# Shaping a minibinder for an excisionase-family protein

The target was an excisionase-family DNA binding domain-containing protein from Sulfobacillus thermosulfidooxidans: MANTTKDYYTVTDVAELLAISPDTVRRLLANGQMPGVKISPRIWRIPVAAFQTWLTDRGNQEGKAL

The starting design was a minibinder of 79 residues: MSERERLLAELDRKLAEFERLYRIAVENGIPSSRIEMTYRFQRNLADRAKSAGQLRFIIRLADVQLAKFRRRIERALSA

A model of the two together, with the target as the first chain:
């Protein structure tokens, strides 16, 4: 019920979806390798649509995992 | 069977396994919102996949996610 219409993932959400650590997610966001918006010094928001496109592009081009 | 058909069939089996784990979690009062979120994410990736490479990537990710959720459910059931 909650989260049915989600526009943004949190760092914790992305860590879950990719089965990686939150620190890895933060590193990818900070170095520009993953799309995200920093809305405060410690808070990221990852747009759902941009994230899905980013993953699809990586799977299509080189198949590189993180 | 072609590679694409094989990969699509394999992906369908992975999605069914997410559904099975979700049902087990709900039936046993185990928190299930992360399984549901991951299933919807995987479903959307599957709907958008156009190449064998994308399908292989999605399947690989699904296997990692399924192994994780199986372990969580197993731990919860044995507590």
């Amino acid at each position: 019920m909650a989260n049915t219409t989600k526009d943004y993932y949190t760092v914790t959400d992305v860590a879950e979806l990719l089965a990686i650590s939150p620190d890895t997610v933060r590193r990818l966001l900070a170095n520009g390798q993953m799309p995200g918006v920093k809305i405060s010094p410690r808070i990221w928001r990852i747009p759902v649509a941009a994230f899905q496109t980013w993953l699809t592009d990586r799977g299509n081009q080189e198949g590189k995992a993180l | 069977m072609s590679e694409r058909e094989r990969l699509l069939a394999e992906l369908d089996r992975k999605l069914a396994e997410f559904e099975r784990l979700y049902r087990i979690a709900v039936e046993n009062g185990i928190p299930s919102s992360r399984i549901e979120m991951t299933y919807r994410f995987q479903r959307n990736l599957a709907d958008r996949a156009k190449s064998a490479g994308q399908l292989r990537f999605i399947i690989r990710l699904a296997d990692v996610q399924l192994a994780k959720f199986r372990r969580r459910i197993e731990r919860a059931l044995s507590a």

The site had a charged edge, formed by target Asp13 and Glu16, beside a hydrophobic patch of Leu17, Leu18, Phe51 and Leu55. Beyond the patch, a target helix ran on through Thr56, Gly59 and Asn60. The binder lay across this surface with its second and third helices.

Every structure and outcome here was predicted by computation, and none was measured in an assay. Each trial was built on and compared with the current lead, which at first was the starting design.

## The hydrophobic patch and its borders

Trial 1 made Thr38Gly/Phe41Tyr/Gln65Tyr, and the modelled interface deteriorated sharply. All three original residues had met target Leu17: Thr38 and Phe41 rested against it, and Gln65 hydrogen-bonded to its backbone. Binder Phe41 had also reached target Phe51 and Leu55. The variant could not be placed reliably. A helix loosened by glycine, a buried hydroxyl or a crowding ring could each have been responsible.

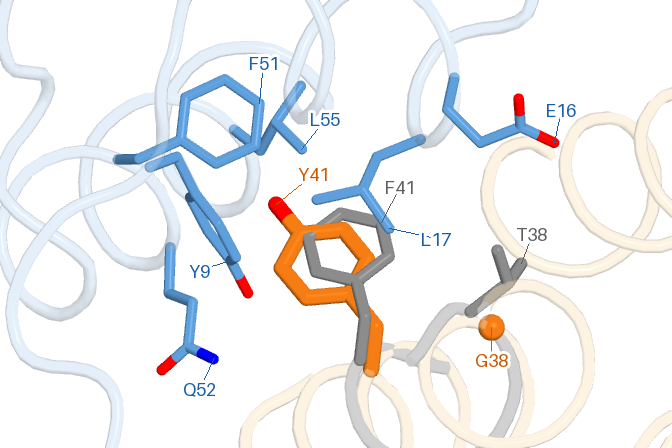
Phe41Tyr and Thr38Gly laid onto the earlier pose, with old side chains gray, new ones orange, and target Tyr9, Glu16, Leu17, Phe51, Gln52 and Leu55 blue. Each close-up shows one of several predicted models, with close polar atoms joined by dashes; the text goes by what most predictions agree on, which may be fewer bonds.

In trial 2, Met37Val/Gln54Asn brought a large predicted loss. Binder Met37 had lain across target Asp13, Glu16 and Leu17, while binder Gln54 had bonded to the backbone of target Thr56 and leaned on Asn60. Both replacements were shorter and may have lacked the reach, but the model offered no dependable arrangement to inspect.

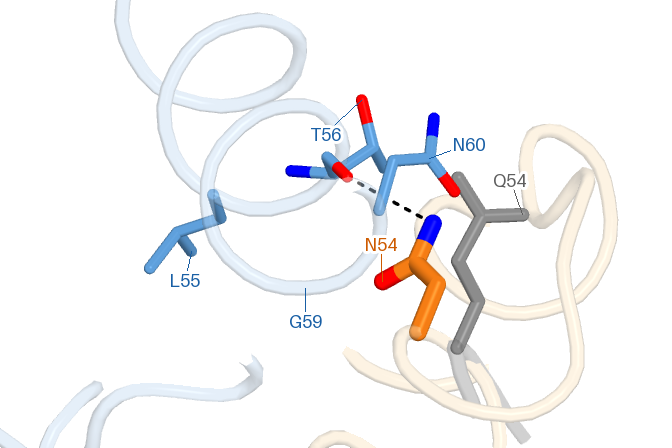
Gln54Asn with target Leu55, Thr56, Gly59 and Asn60.

Gly53Asp, in trial 3, was predicted to be harmless. The binder's glycine had only grazed target Gly59, and the aspartate brushed both Gly59 and Glu62, as befitted a peripheral position. Binder Gln54 gained a hydrogen bond to target Asn60 without any overall benefit, so the mutation was not kept.

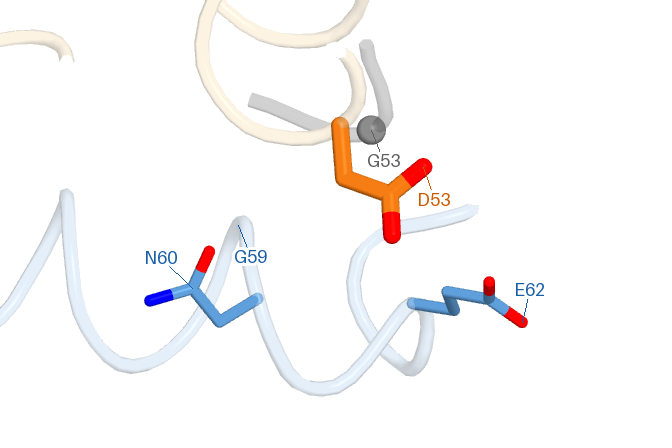
Gly53Asp with target Gly59, Asn60 and Glu62.

Trial 4 made Leu61Phe alone, and the design was predicted to bind far worse. The leucine, on binder helix 3, had sat against target Leu18. With phenylalanine there, no convincing complex emerged. Both side chains were hydrophobic, which suggested that the trouble lay in the size or shape of the ring.

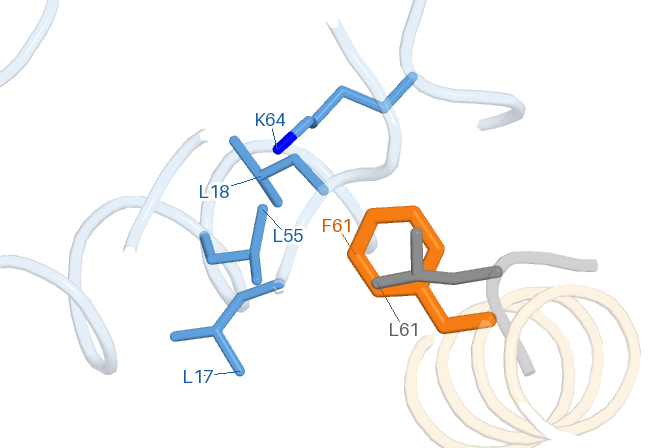
Leu61Phe with target Leu17, Leu18, Leu55 and Lys64.

With Arg40Lys/Leu45Phe/Leu61Phe, the design in trial 5 was much less likely to bind, by the model. Binder Arg40 had hydrogen-bonded to the backbone of target Asn3, and binder Leu45 had skimmed target Gln52, Leu55 and Thr56. The variant's placement was uncertain. Since Leu61Phe had produced such a loss on its own, little could be learned about its companions.

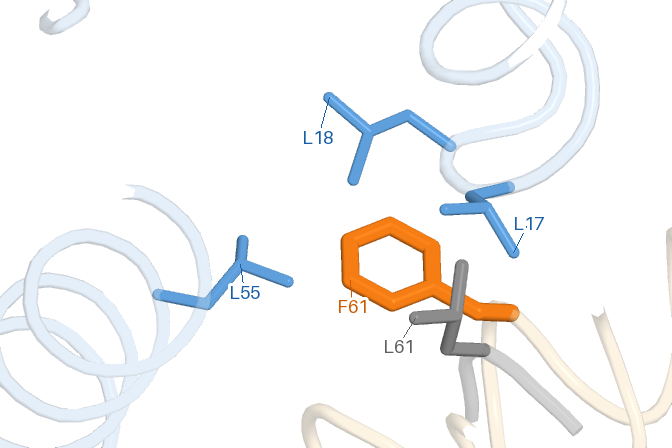
Leu61Phe with target Leu17, Leu18 and Leu55.

Trial 6 combined Met37Phe/Gln54Glu/Gln65Asn, and the modelled interface improved. Binder Phe37 kept the contacts with target Asp13 and Leu17 and traded Glu16 for Tyr9, plausibly a good partner for an aromatic ring. Binder Glu54 lay against target Thr56 and Asn60 without the earlier backbone hydrogen bond, and the shorter Asn65 still bonded to the backbone of target Leu17. No single mutation could take the credit, and all three entered the current lead.

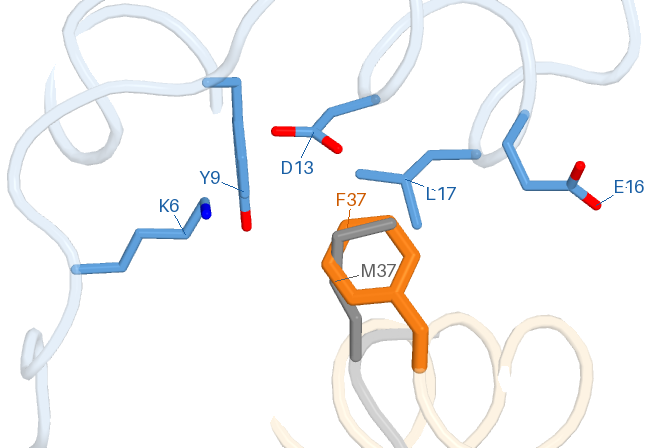
Met37Phe with target Lys6, Tyr9, Asp13, Glu16 and Leu17.

Leu61Met/Phe69Val followed in trial 7 and was predicted to be very harmful. Binder Leu61 had contacted target Leu18, and binder Phe69 had covered target Glu16. The variant had no trustworthy binding geometry. Flexible methionine may have fitted less snugly, or valine may have been too small to stand in for the ring.

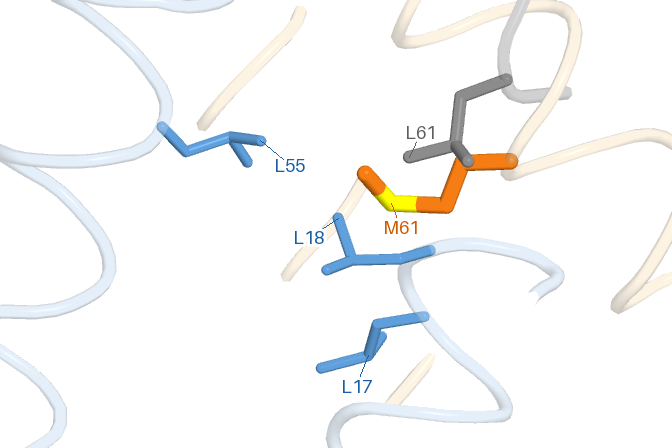
Leu61Met with target Leu17, Leu18 and Leu55.

Trial 8, Phe57Leu, gave a predicted gain. Before and after, this binder side chain rested on target Leu55 and Gly59, so the contacts did not explain the difference. Perhaps leucine settled more easily against the target helix where glycine left the backbone exposed. The mutation joined the current lead.

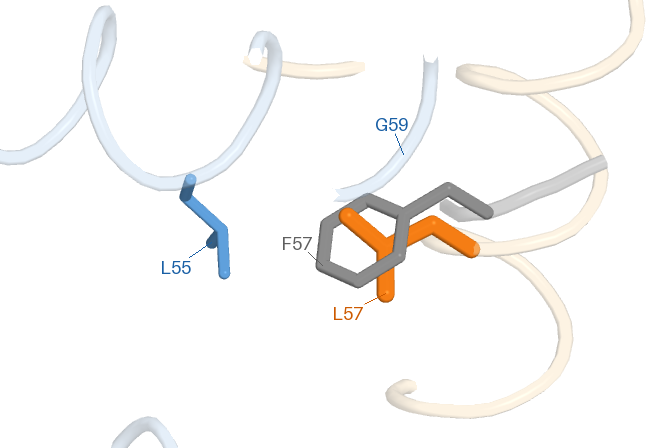
Phe57Leu with target Leu55 and Gly59.

## Beside the target's amino terminus

In trial 9, Glu19Gln/Arg40Asp/Glu74Ala left the prediction about the same. Binder positions 19 and 74 had no lasting contact with the target in either form. Binder Arg40 by then only brushed target Ala2 and Asn3, and aspartate gave up even that. Reversing the charge seemed to matter little, and the current lead stood.

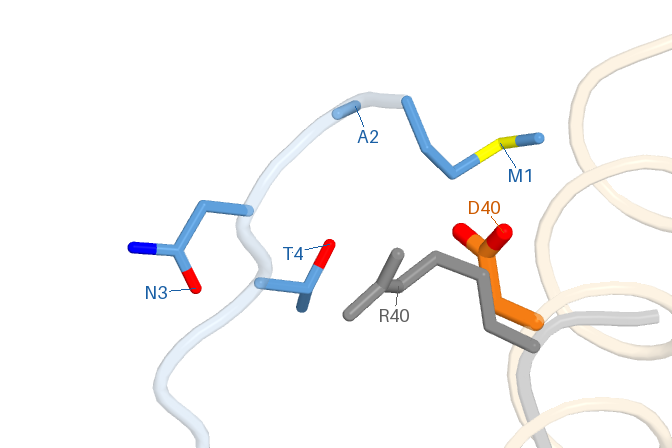
Arg40Asp with target Met1, Ala2, Asn3 and Thr4.

Trial 10 made Arg40Gln, which was predicted to be neutral. The glutamine kept just a faint touch on target Ala2. Positive, negative and uncharged side chains had now fared alike, suggesting that the target's amino terminus contributed little. Arginine stayed.

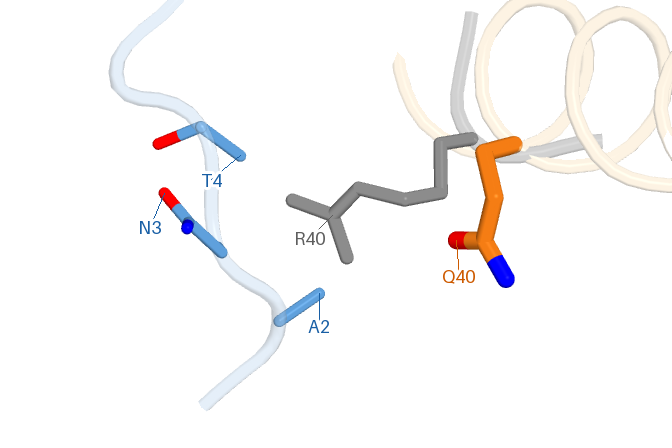
Arg40Gln with target Ala2, Asn3 and Thr4.

## Around target Leu17 and Leu18

Thr38Ile, in trial 11, caused a large predicted loss. Threonine had fitted against target Leu17, whereas isoleucine only skimmed it and Glu16. On the neighboring helix, binder Asn65 lost its hydrogen bond to the backbone of target Leu17, and binder Lys68 lost both its backbone hydrogen bond and its salt bridge to target Glu16. The extra bulk probably held the surfaces apart.

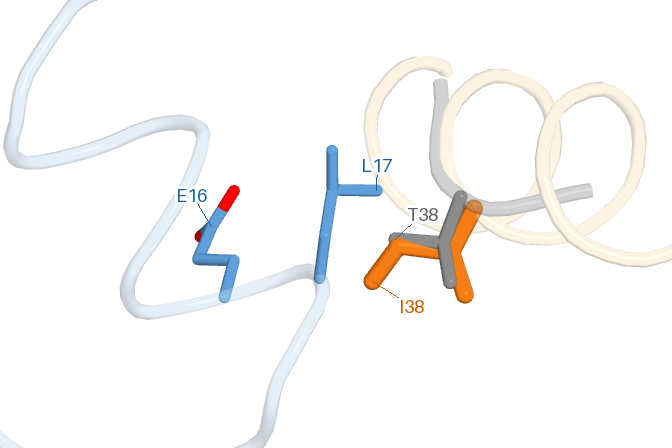
Thr38Ile with target Glu16 and Leu17.

Trial 12 made Thr38Val/Ile58Tyr, and the design was predicted to bind better. Valine, close to threonine in size but nonpolar, nestled against target Glu16 and Leu17. Binder Tyr58 lightly touched target Leu55 and Thr56, where isoleucine had made no consistent contact. Nearby, binder Glu54 gained a hydrogen bond to target Thr56, and binder Leu57 reached target Arg58. Either mutation could have driven the gain, and both passed into the current lead.

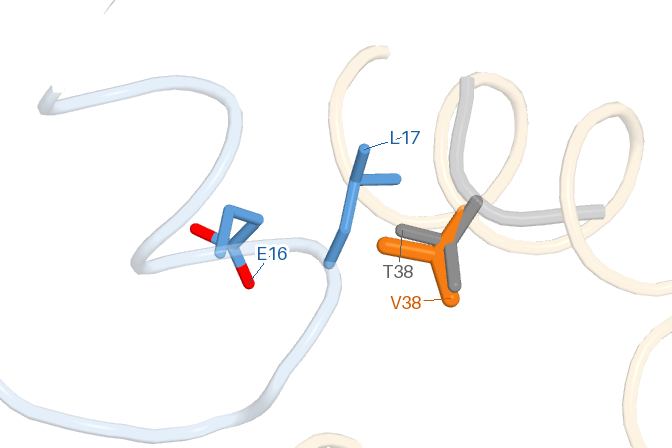
Thr38Val with target Glu16 and Leu17.

With Leu61Ile in trial 13, the modelled interface deteriorated. Isoleucine met target Leu18 and Leu66 just as leucine had. However, binder Val38 came away from target Leu17, while target Glu16 lost its backbone hydrogen bond from binder Lys68 and its contact with binder Phe69. Moving the side chain's branch closer to the backbone apparently disturbed the fit further along the site.

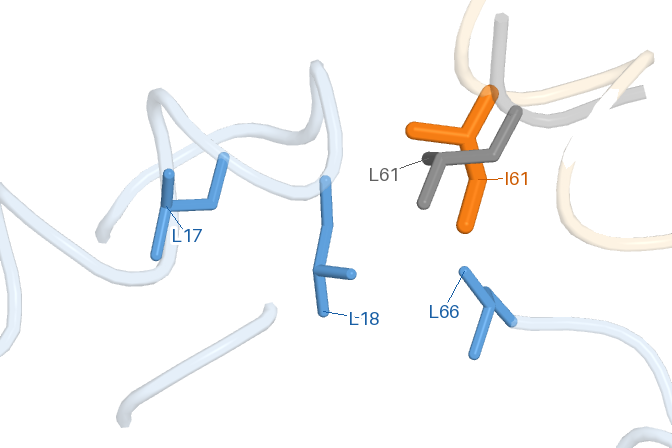
Leu61Ile with target Leu17, Leu18 and Leu66.

## The rims, the center and the binder's outer surface

Trial 14, Glu54Gln, restored the starting residue with no appreciable predicted change. Glutamate had touched and hydrogen-bonded to target Thr56. Glutamine bonded to the Thr56 backbone and to target Asn60, lay against Gly59 and Asn60, and linked its own backbone to that of Gly59. The richer network brought no advantage, perhaps because exposed hydrogen bonds compete with water, and Glu54 remained.

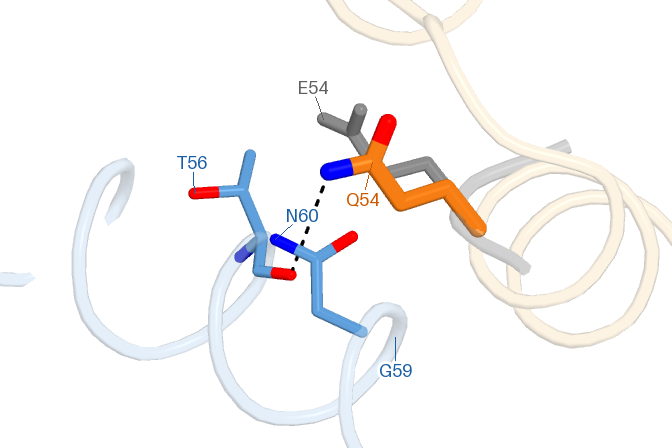
Glu54Gln with target Thr56, Gly59 and Asn60.

Arg4Glu, in trial 15, was predicted to be harmless. The position lay on binder helix 1, and neither side chain engaged the target, which probably explained why the charge reversal passed unnoticed. It was not carried forward.

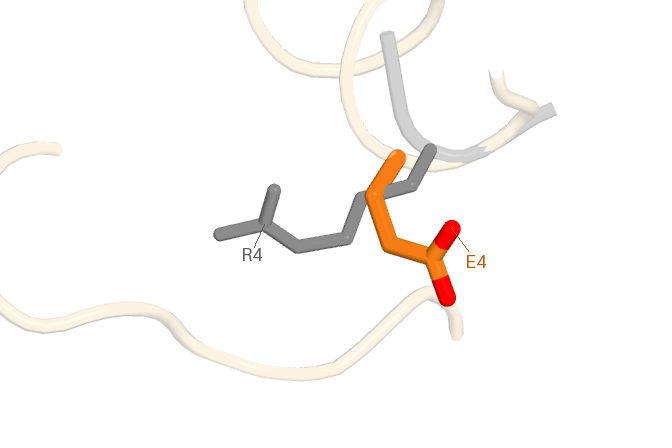
Arg4Glu, with no target residue near enough to be drawn.

Trial 16 introduced Leu61Gly, leaving the design far less likely to bind, by the model. Leucine's packing against target Leu18 and Leu66 gave way to a glancing contact with Ala19. Binder Val38 lost target Leu17, binder Leu57 lost target Gly59, and binder Asn65 shifted its hydrogen bond from the backbone of target Leu17 to that of Glu16. Removing the side chain probably left a hollow and let the helices slip.

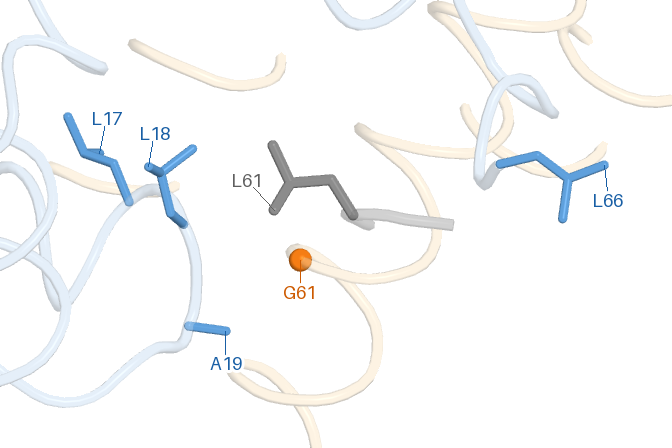
Leu61Gly with target Leu17, Leu18, Ala19 and Leu66.

In trial 17, Ala52Leu produced neither a predicted gain nor a loss. At the start of binder helix 3, neither alanine nor leucine held a contact with the target. The added hydrophobic surface apparently had nothing to meet, and the current lead was unchanged.

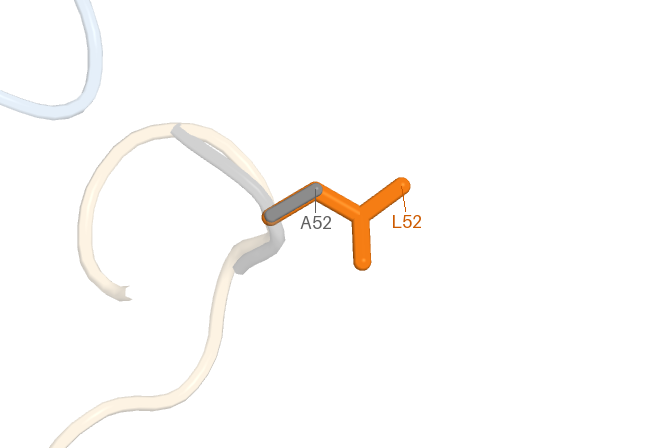
Ala52Leu, with no target residue close enough to appear.

Trial 18 combined Leu8Arg/Ser51Thr/Val64Ala, and the modelled interface held about level. Binder position 8 stayed clear of the target, and Thr51, in the binder's loop, preserved serine's hydrogen bond to target Asn60. Binder Ala64 only grazed target Ala19, where valine had packed, and binder Glu54 lost its hold on target Thr56. Those contacts seemed dispensable in this combination, but the mutations were not adopted.

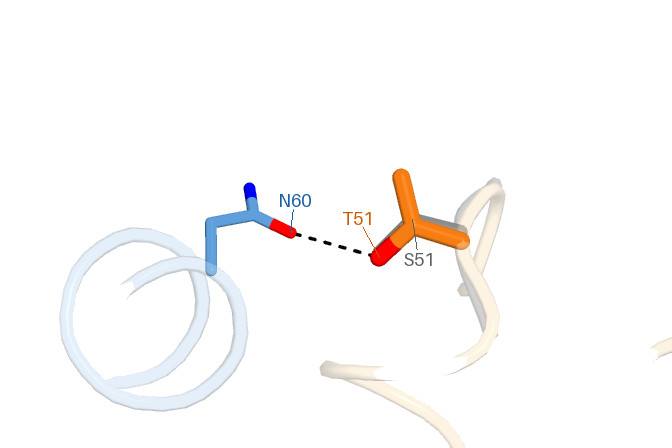
Ser51Thr with target Asn60.

After Arg72Glu in trial 19, the design was predicted to bind about as well as before. Arginine's salt bridge to target Glu16 disappeared, and glutamate found no stable partner. Binder Arg34 also lost its bridge to target Asp13, and binder Phe69 left target Glu16 as binder Phe37 met it. That new packing may have compensated, or the exposed bridges may have been worth little. Arg72 was retained.

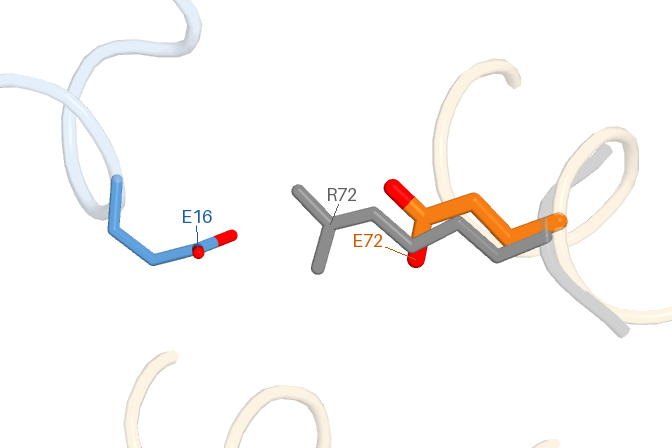
Arg72Glu with target Glu16.

## The whole interface

The best design overall came from trial 12 and carried Met37Phe/Thr38Val/Gln54Glu/Phe57Leu/Ile58Tyr/Gln65Asn. It was predicted to bind far better than the start, with a confidently modelled interface.

Its sequence was: MSERERLLAELDRKLAEFERLYRIAVENGIPSSRIEFVYRFQRNLADRAKSAGELRLYIRLADVNLAKFRRRIERALSA

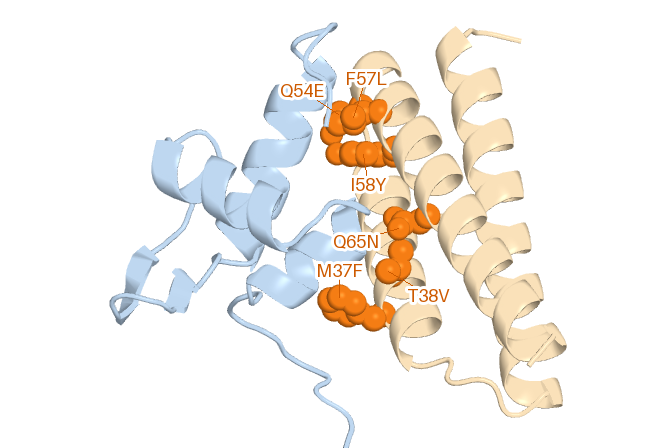
The final complex, with the target pale blue, the binder pale orange and the side chains that differ from the start as orange spheres.

The predictions favored a closely fitted hydrophobic center. Binder Leu61 met target Leu18 and Leu66, and phenylalanine, isoleucine and glycine each did worse there. Binder Phe41, never mutated alone, spanned target Leu17, Phe51 and Leu55. At binder position 57, leucine was preferred to phenylalanine against target Leu55 and Gly59. Binder position 38 suited a compact valine or threonine against target Leu17, and an aromatic residue at binder position 37, reaching target Tyr9, belonged to a favored combination.

Around that center, the favored design had polar side chains that reached the target's backbone, with binder Asn65 bonding to target Leu17 and binder Lys68 to target Glu16. Binder Arg34, Lys68 and Arg72 supplied positive charge along the acidic edge, although Arg72 was replaceable. Binder positions 4, 40, 52, 53 and 54 also tolerated the single mutations tried. What the predictions argued against most clearly was extra bulk at binder position 38 and a change of size or branching at Leu61, even when the replacement was hydrophobic.